The target is the cytochrome c oxidase assembly factor 6 homolog from Coemansia.

Target sequence: MSEKTPIPSREERQQCHLARDAYLACLDKSGIDDPSKAGAACDGLRQKVFGTCPESWATYFLQLRAMQKKKERDMEQTAKRLGH

Starting nanobody, numbered sequentially along the chain: QVQLVESGGGLVQAGDSLRLSCAASGRTSSIYADGWFRQALGKEREFVAVILDSFGLIYYTDSVKGRFTISRDNAKNTVYLQMNSLKPEDTAVYYCARKANPDPLTIFEAEEYDYWGQGTQVTVSS

The predicted pose of the binder on its target:
Amino acid sequence: MSEKTPIPSREERQQCHLARDAYLACLDKSGIDDPSKAGAACDGLRQKVFGTCPESWATYFLQLRAMQKKKERDMEQTAKRLGH
Amino acid sequence: QVQLVESGGGLVQAGDSLRLSCAASGRTSSIYADGWFRQALGKEREFVAVILDSFGLIYYTDSVKGRFTISRDNAKNTVYLQMNSLKPEDTAVYYCARKANPDPLTIFEAEEYDYWGQGTQVTVSS
Repeated sequence: MSEKTPIPSREERQQCHLARDAYLACLDKSGIDDPSKAGAACDGLRQKVFGTCPESWATYFLQLRAMQKKKERDMEQTAKRLGH
Repeated sequence: QVQLVESGGGLVQAGDSLRLSCAASGRTSSIYADGWFRQALGKEREFVAVILDSFGLIYYTDSVKGRFTISRDNAKNTVYLQMNSLKPEDTAVYYCARKANPDPLTIFEAEEYDYWGQGTQVTVSS
């Protein structure tokens, strides 16, 4: 289906970028690593992302963040084992 | 420290097909995008197609939709561009590029890509 989806315009990509950054910042401030466990926190910003960005991009942003958060946890555990 | 090498370019007639290959070597992140760009004489380098690895996101510029197919063989670390129903307007140097840790917001912009091949010439005569 992706080859049938038009590429968003530069302006549309900019609006998606802003919505994504706001939502991810909210998750970070709330200490939420897994958005599926966020409850109602950040819901309005989540809706903005899915209303502004292609759904496949919104899904990708969240999966990428989850991978980065896991990487950060893994590095923190390594540092603890090394006495940092 | 990724190296990209294109092959498969040549001189063909309108309506013909060509398959470009881009063999990658060296270490990449677990997530990357592979793109094809092209540059016709006297024009800016333009986006043709992109595939994001693990997520299967694929995009084409409008002028090639339905004629070109990007695909990936992960075992060979190679990305392909199958070009069917070629037109004189497709004449260009074709470049492959790779972006580590890609962002769909920027994968259409040549300046965002980290690694580039040398280019392969495709010439389509009428």

All structures and binding outcomes here are computational predictions, and none has been measured.

The first mutant combines L105M and F108Y in CDR3, and its predicted effect on binding, judged against the starting design, is a reduction. Binder Leu105 lies against target Arg13, Cys16, His17, Trp57 and Phe61, while binder Phe108 meets target Ile7, Arg13 and Trp57. The mutant cannot be placed reliably. A more flexible methionine or an added hydroxyl may disturb this packing, but their effects cannot be separated.

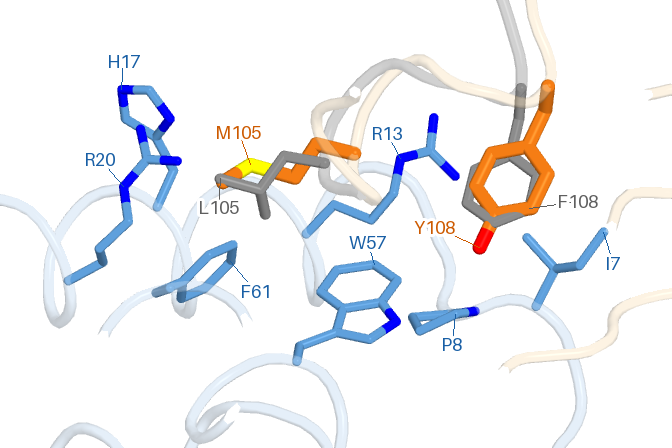
L105M and F108Y near target Ile7, Arg13, His17 and Trp57, with old side chains gray, new ones orange and target residues blue. In every panel, a dashed line is a polar contact in that particular model; the text follows the consensus of the predictions, so the two can differ.

Modelling of L52V with P102Y places the pair far below the running best, still the starting design. Both original residues engage target Tyr60, Leu52 of CDR2 through packing and Pro102 of CDR3 through a backbone hydrogen bond. No dependable complex emerges, possibly because valine shortens the reach to Tyr60 or because losing proline loosens the loop.

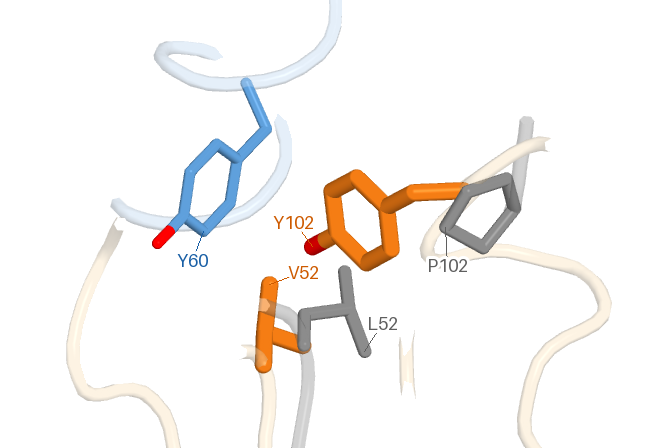
L52V and P102Y beside target Tyr60.

According to the structural model, Y59H in CDR2 leaves binding essentially unaffected. Histidine keeps the tyrosine's hydrogen bond and packing with target Trp57 but gives up target Thr5 and Ile7, while binder Leu57 gains contact with Trp57. The preserved hold on the tryptophan may explain the tolerance. The mutation is not retained.

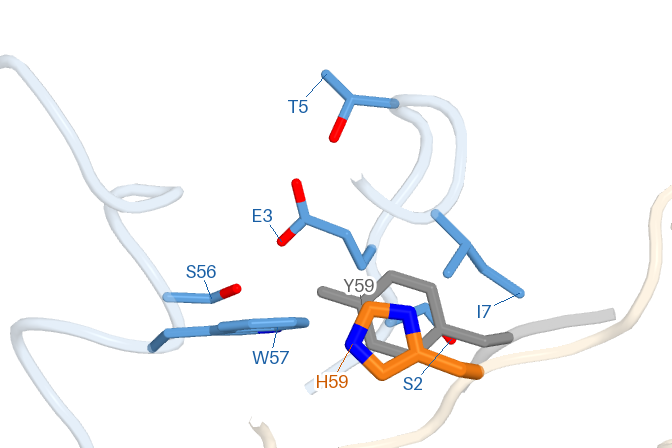
Y59H with target Thr5, Ile7, Ser56 and Trp57.

The computed effect of L57N in CDR2 is neutral. Binder Leu57 only grazes target Ser2, Ser56 and Tyr60, whereas asparagine forms a hydrogen bond to Ser56. A salt bridge also appears between binder Glu109 and target Arg10. These polar gains may do little more than repay the cost of shedding water, and Leu57 stays.

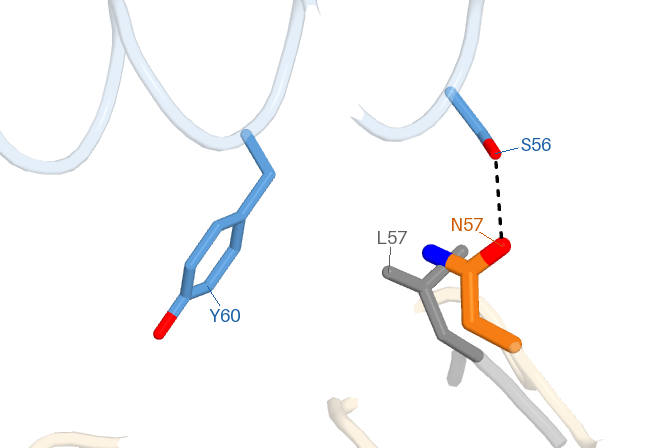
L57N next to target Ser56 and Tyr60.

Modelling of L52Y places it below the running best. The original CDR2 leucine rests against target Tyr60, and the mutant has no well-defined binding position. A larger, more polar ring may fit this spot poorly.

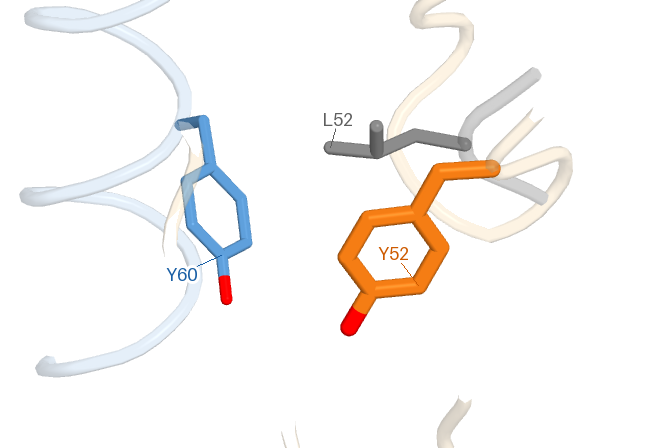
L52Y beside target Tyr60.

According to the model, P104V with F108A greatly decreases binding. In CDR3, Pro104 sits against the target's aromatic cluster of Trp57, Tyr60 and Phe61, and Phe108 covers target Ile7, Arg13 and Trp57. The mutant yields no trustworthy complex. Losing either the rigid proline or the broad phenyl surface could be responsible.

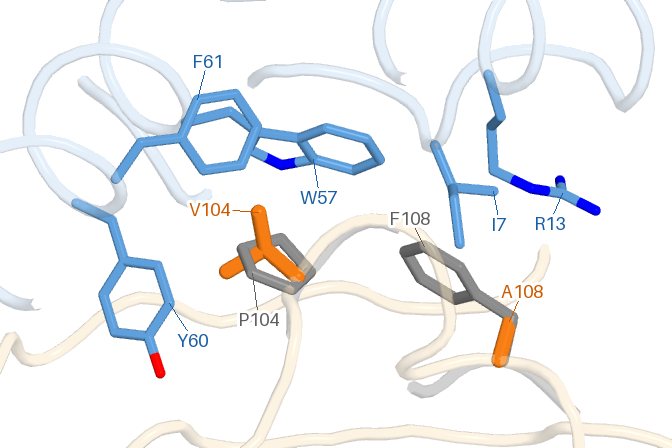
P104V and F108A among target Ile7, Arg13, Trp57, Tyr60 and Phe61.

The predicted effect of L105F, judged against the running best, is neutral. Phenylalanine preserves the backbone hydrogen bond to target Arg13 and the packing against Arg13 and His17, but loses Cys16, Trp57 and Phe61. The ring seems to be accommodated without settling where leucine does, and it is not adopted.

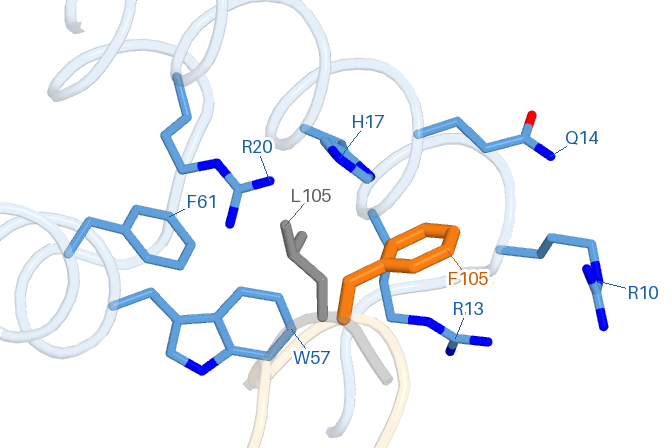
L105F with target Arg13, His17, Trp57 and Phe61.

Modelling of P102L with D103E puts this CDR3 mutant below the running best. Originally, Pro102 makes its backbone hydrogen bond to target Tyr60, and Asp103 forms a salt bridge with target Arg20. The new contacts are uncertain. Since glutamate keeps the charge, its extra length or the loss of proline's constraint is a likelier cause.

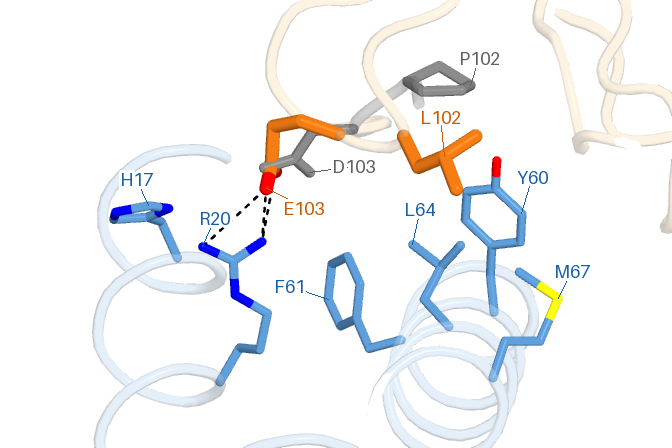
P102L and D103E near target His17, Arg20, Tyr60 and Leu64.

In the structural model, L105A leaves binding about the same. Alanine keeps the backbone hydrogen bond to target Arg13 and still touches Arg13, His17 and Trp57, though not Cys16 or Phe61. Binder Asp103 gains a hydrogen bond and packing with target His17, which may offset the lost nonpolar surface. Leu105 remains.

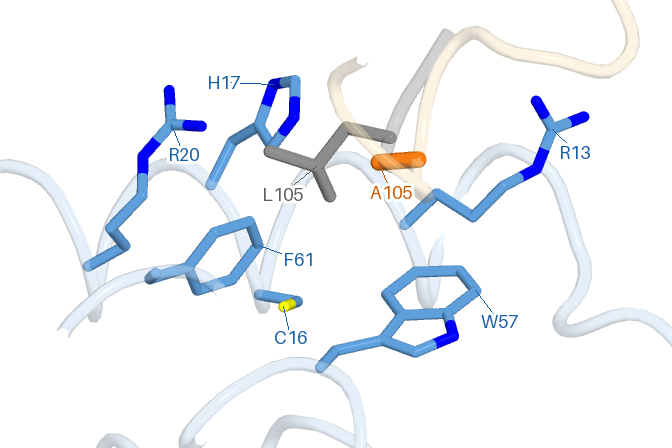
L105A with target Arg13, Cys16, His17, Trp57 and Phe61.

The expected effect of F55K in CDR2 is neutral. Phenylalanine lies against target Tyr60 and Gln63, whereas lysine finds no lasting partner, and binder Glu109 again pairs with target Arg10. The ring's contacts therefore appear dispensable, or at least replaceable. The running best is unchanged.

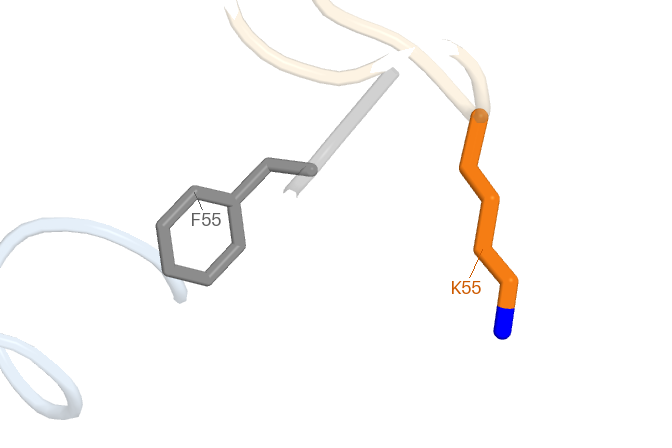
F55K with the old binder laid onto the new pose and no target residue near enough to draw.

Modelling of L105I places it far above the running best, and it is carried forward. Isoleucine keeps leucine's backbone hydrogen bond to target Arg13 and meets the same residues: Arg13, Cys16, His17, Trp57 and Phe61. Binder Glu109 gains the salt bridge to target Arg10, but it does so in neutral mutants too, so the contacts do not explain the gain. Branching closer to the backbone may stiffen CDR3 or fill the site more snugly.

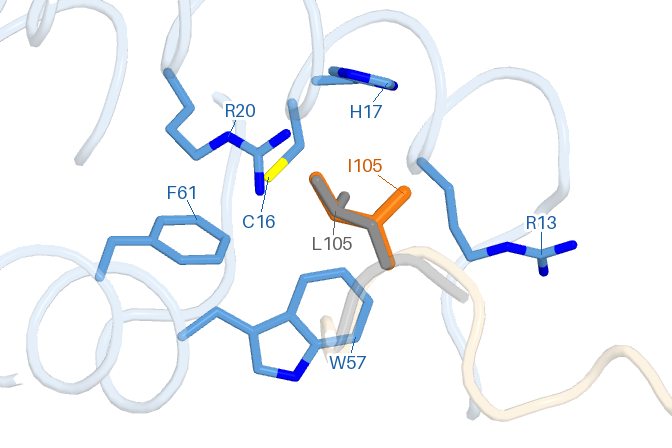
L105I among target Arg13, Cys16, His17, Trp57 and Phe61.

According to the model, Y59W with I105R sharply decreases binding. In the running best, Tyr59 lies along target Thr5, Pro6, Ile7 and Trp57 and hydrogen bonds to Trp57, while Ile105 occupies a largely nonpolar site beside target Arg13. No reliable arrangement is found for the mutant. Tryptophan may be too bulky, or arginine may bring an unwelcome charge, and this pair cannot distinguish the two.

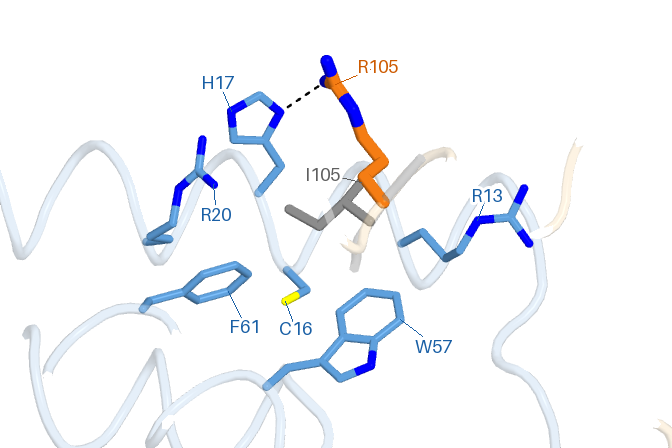
The I105R mutation of this pair, with target Arg13, His17, Arg20 and Trp57.

The predicted effect of L57F with I107M is an improvement, and both mutations join the running best. In CDR2, Phe57 keeps the contacts that leucine now makes with target Ser56 and Trp57, and extends to Tyr60. Position 107 in CDR3 has no persistent target contact as either isoleucine or methionine. Added aromatic packing is a plausible explanation, although neither mutation is tested alone.

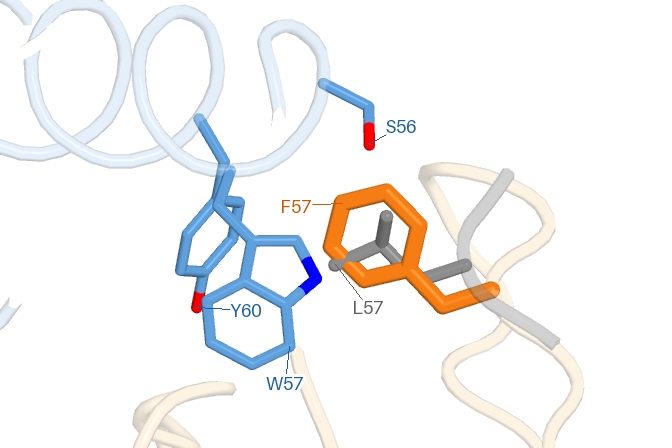
L57F beside target Ser56, Trp57 and Tyr60.

Modelling of I31V in CDR1 places it level with the running best. Both side chains touch target Tyr60 and Met67, suggesting that isoleucine's extra carbon contributes little. Ile31 is kept.

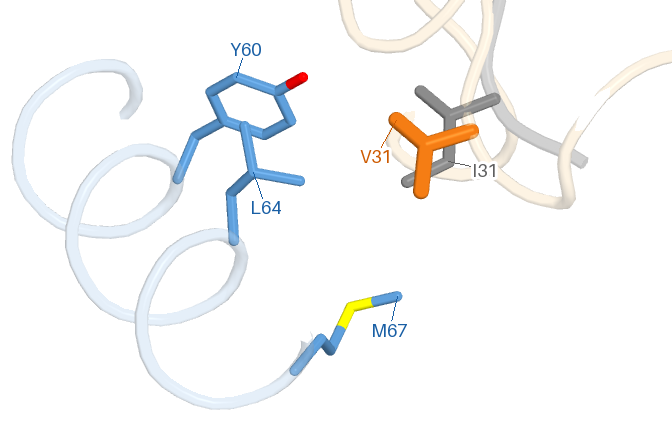
I31V near target Tyr60, Leu64 and Met67.

According to the structural model, A33I in CDR1 increases binding, and it is carried forward. Neither residue makes sustained contact with the target, and binder Phe55 loses its contact with target Gln63, so the interface offers no direct explanation. The larger side chain might support the binding loops from within the nanobody.

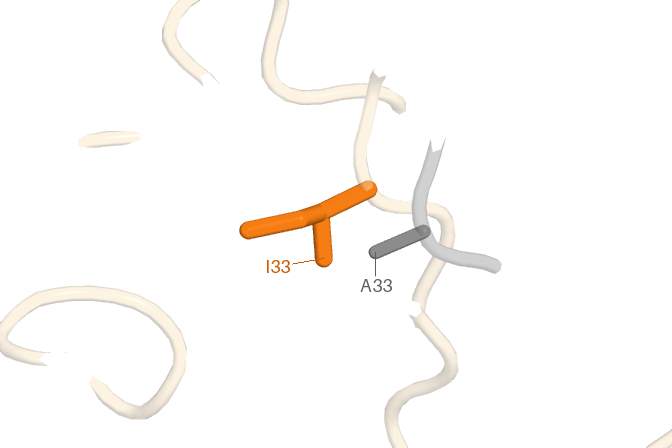
A33I, with no target residue close enough to be drawn.

The computed effect of I105R on binding is a large reduction. It replaces the isoleucine that nestles against target Cys16, Trp57 and Phe61, and the mutant cannot be positioned with confidence. A long, positive side chain probably suits neither that nonpolar surface nor the nearby target Arg13 and Arg20. This mutation could thus account for the earlier loss with Y59W, whose own effect remains unknown.

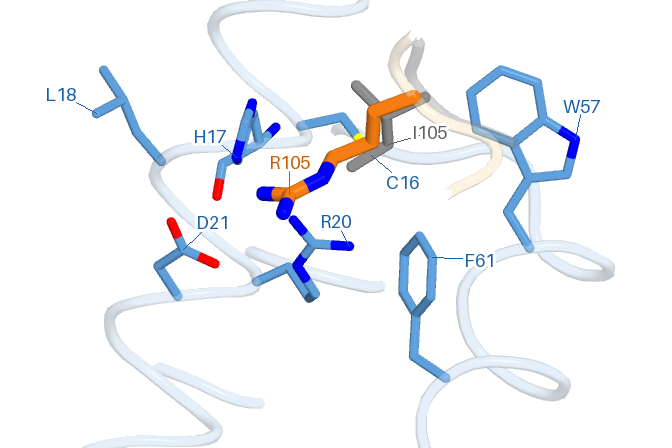
I105R laid onto the earlier design's pose, with target Cys16, His17, Arg20, Trp57 and Phe61.

The overall best design carries A33I, L57F, L105I and I107M. Its interface is modelled with confidence, and it is predicted to bind far better than the starting nanobody.

Final sequence: QVQLVESGGGLVQAGDSLRLSCAASGRTSSIYIDGWFRQALGKEREFVAVILDSFGFIYYTDSVKGRFTISRDNAKNTVYLQMNSLKPEDTAVYYCARKANPDPITMFEAEEYDYWGQGTQVTVSS

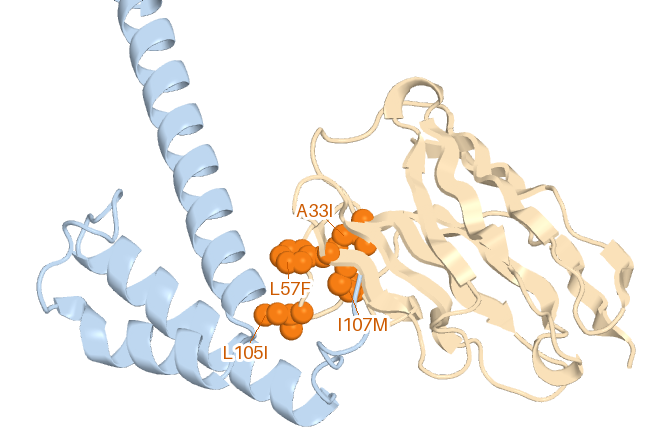
The whole final complex, with the target pale blue, the binder pale orange and side chains that differ from the start as orange spheres.

The predictions favor a binder that covers the target's helical residues Trp57, Tyr60 and Phe61 with nonpolar side chains and meets the neighboring arginines with acidic ones. CDR3 carries much of this interface. Its Pro102 makes a backbone hydrogen bond to target Tyr60, Pro104 rests on the aromatic cluster, and Phe108 spans target Ile7, Arg13 and Trp57. Binder Asp103 and Glu109 pair with target Arg20 and Arg13, respectively. At binder position 105, shape appears to matter more than size, since isoleucine is strongly preferred while leucine, phenylalanine and alanine fare alike.

In CDR2, the predictions favor leucine over tyrosine at 52 and accept tyrosine or histidine at 59, both hydrogen bonding to target Trp57. Binder Phe57 is favored together with Met107, and Ile33 helps without steady target contact, while positions 31 and 55 tolerate the substitutions tried. The clearest changes to avoid are arginine at 105 and tyrosine at 52. Replacing binder Pro102, Asp103, Pro104 or Phe108 also looks risky, although that evidence comes only from paired mutations.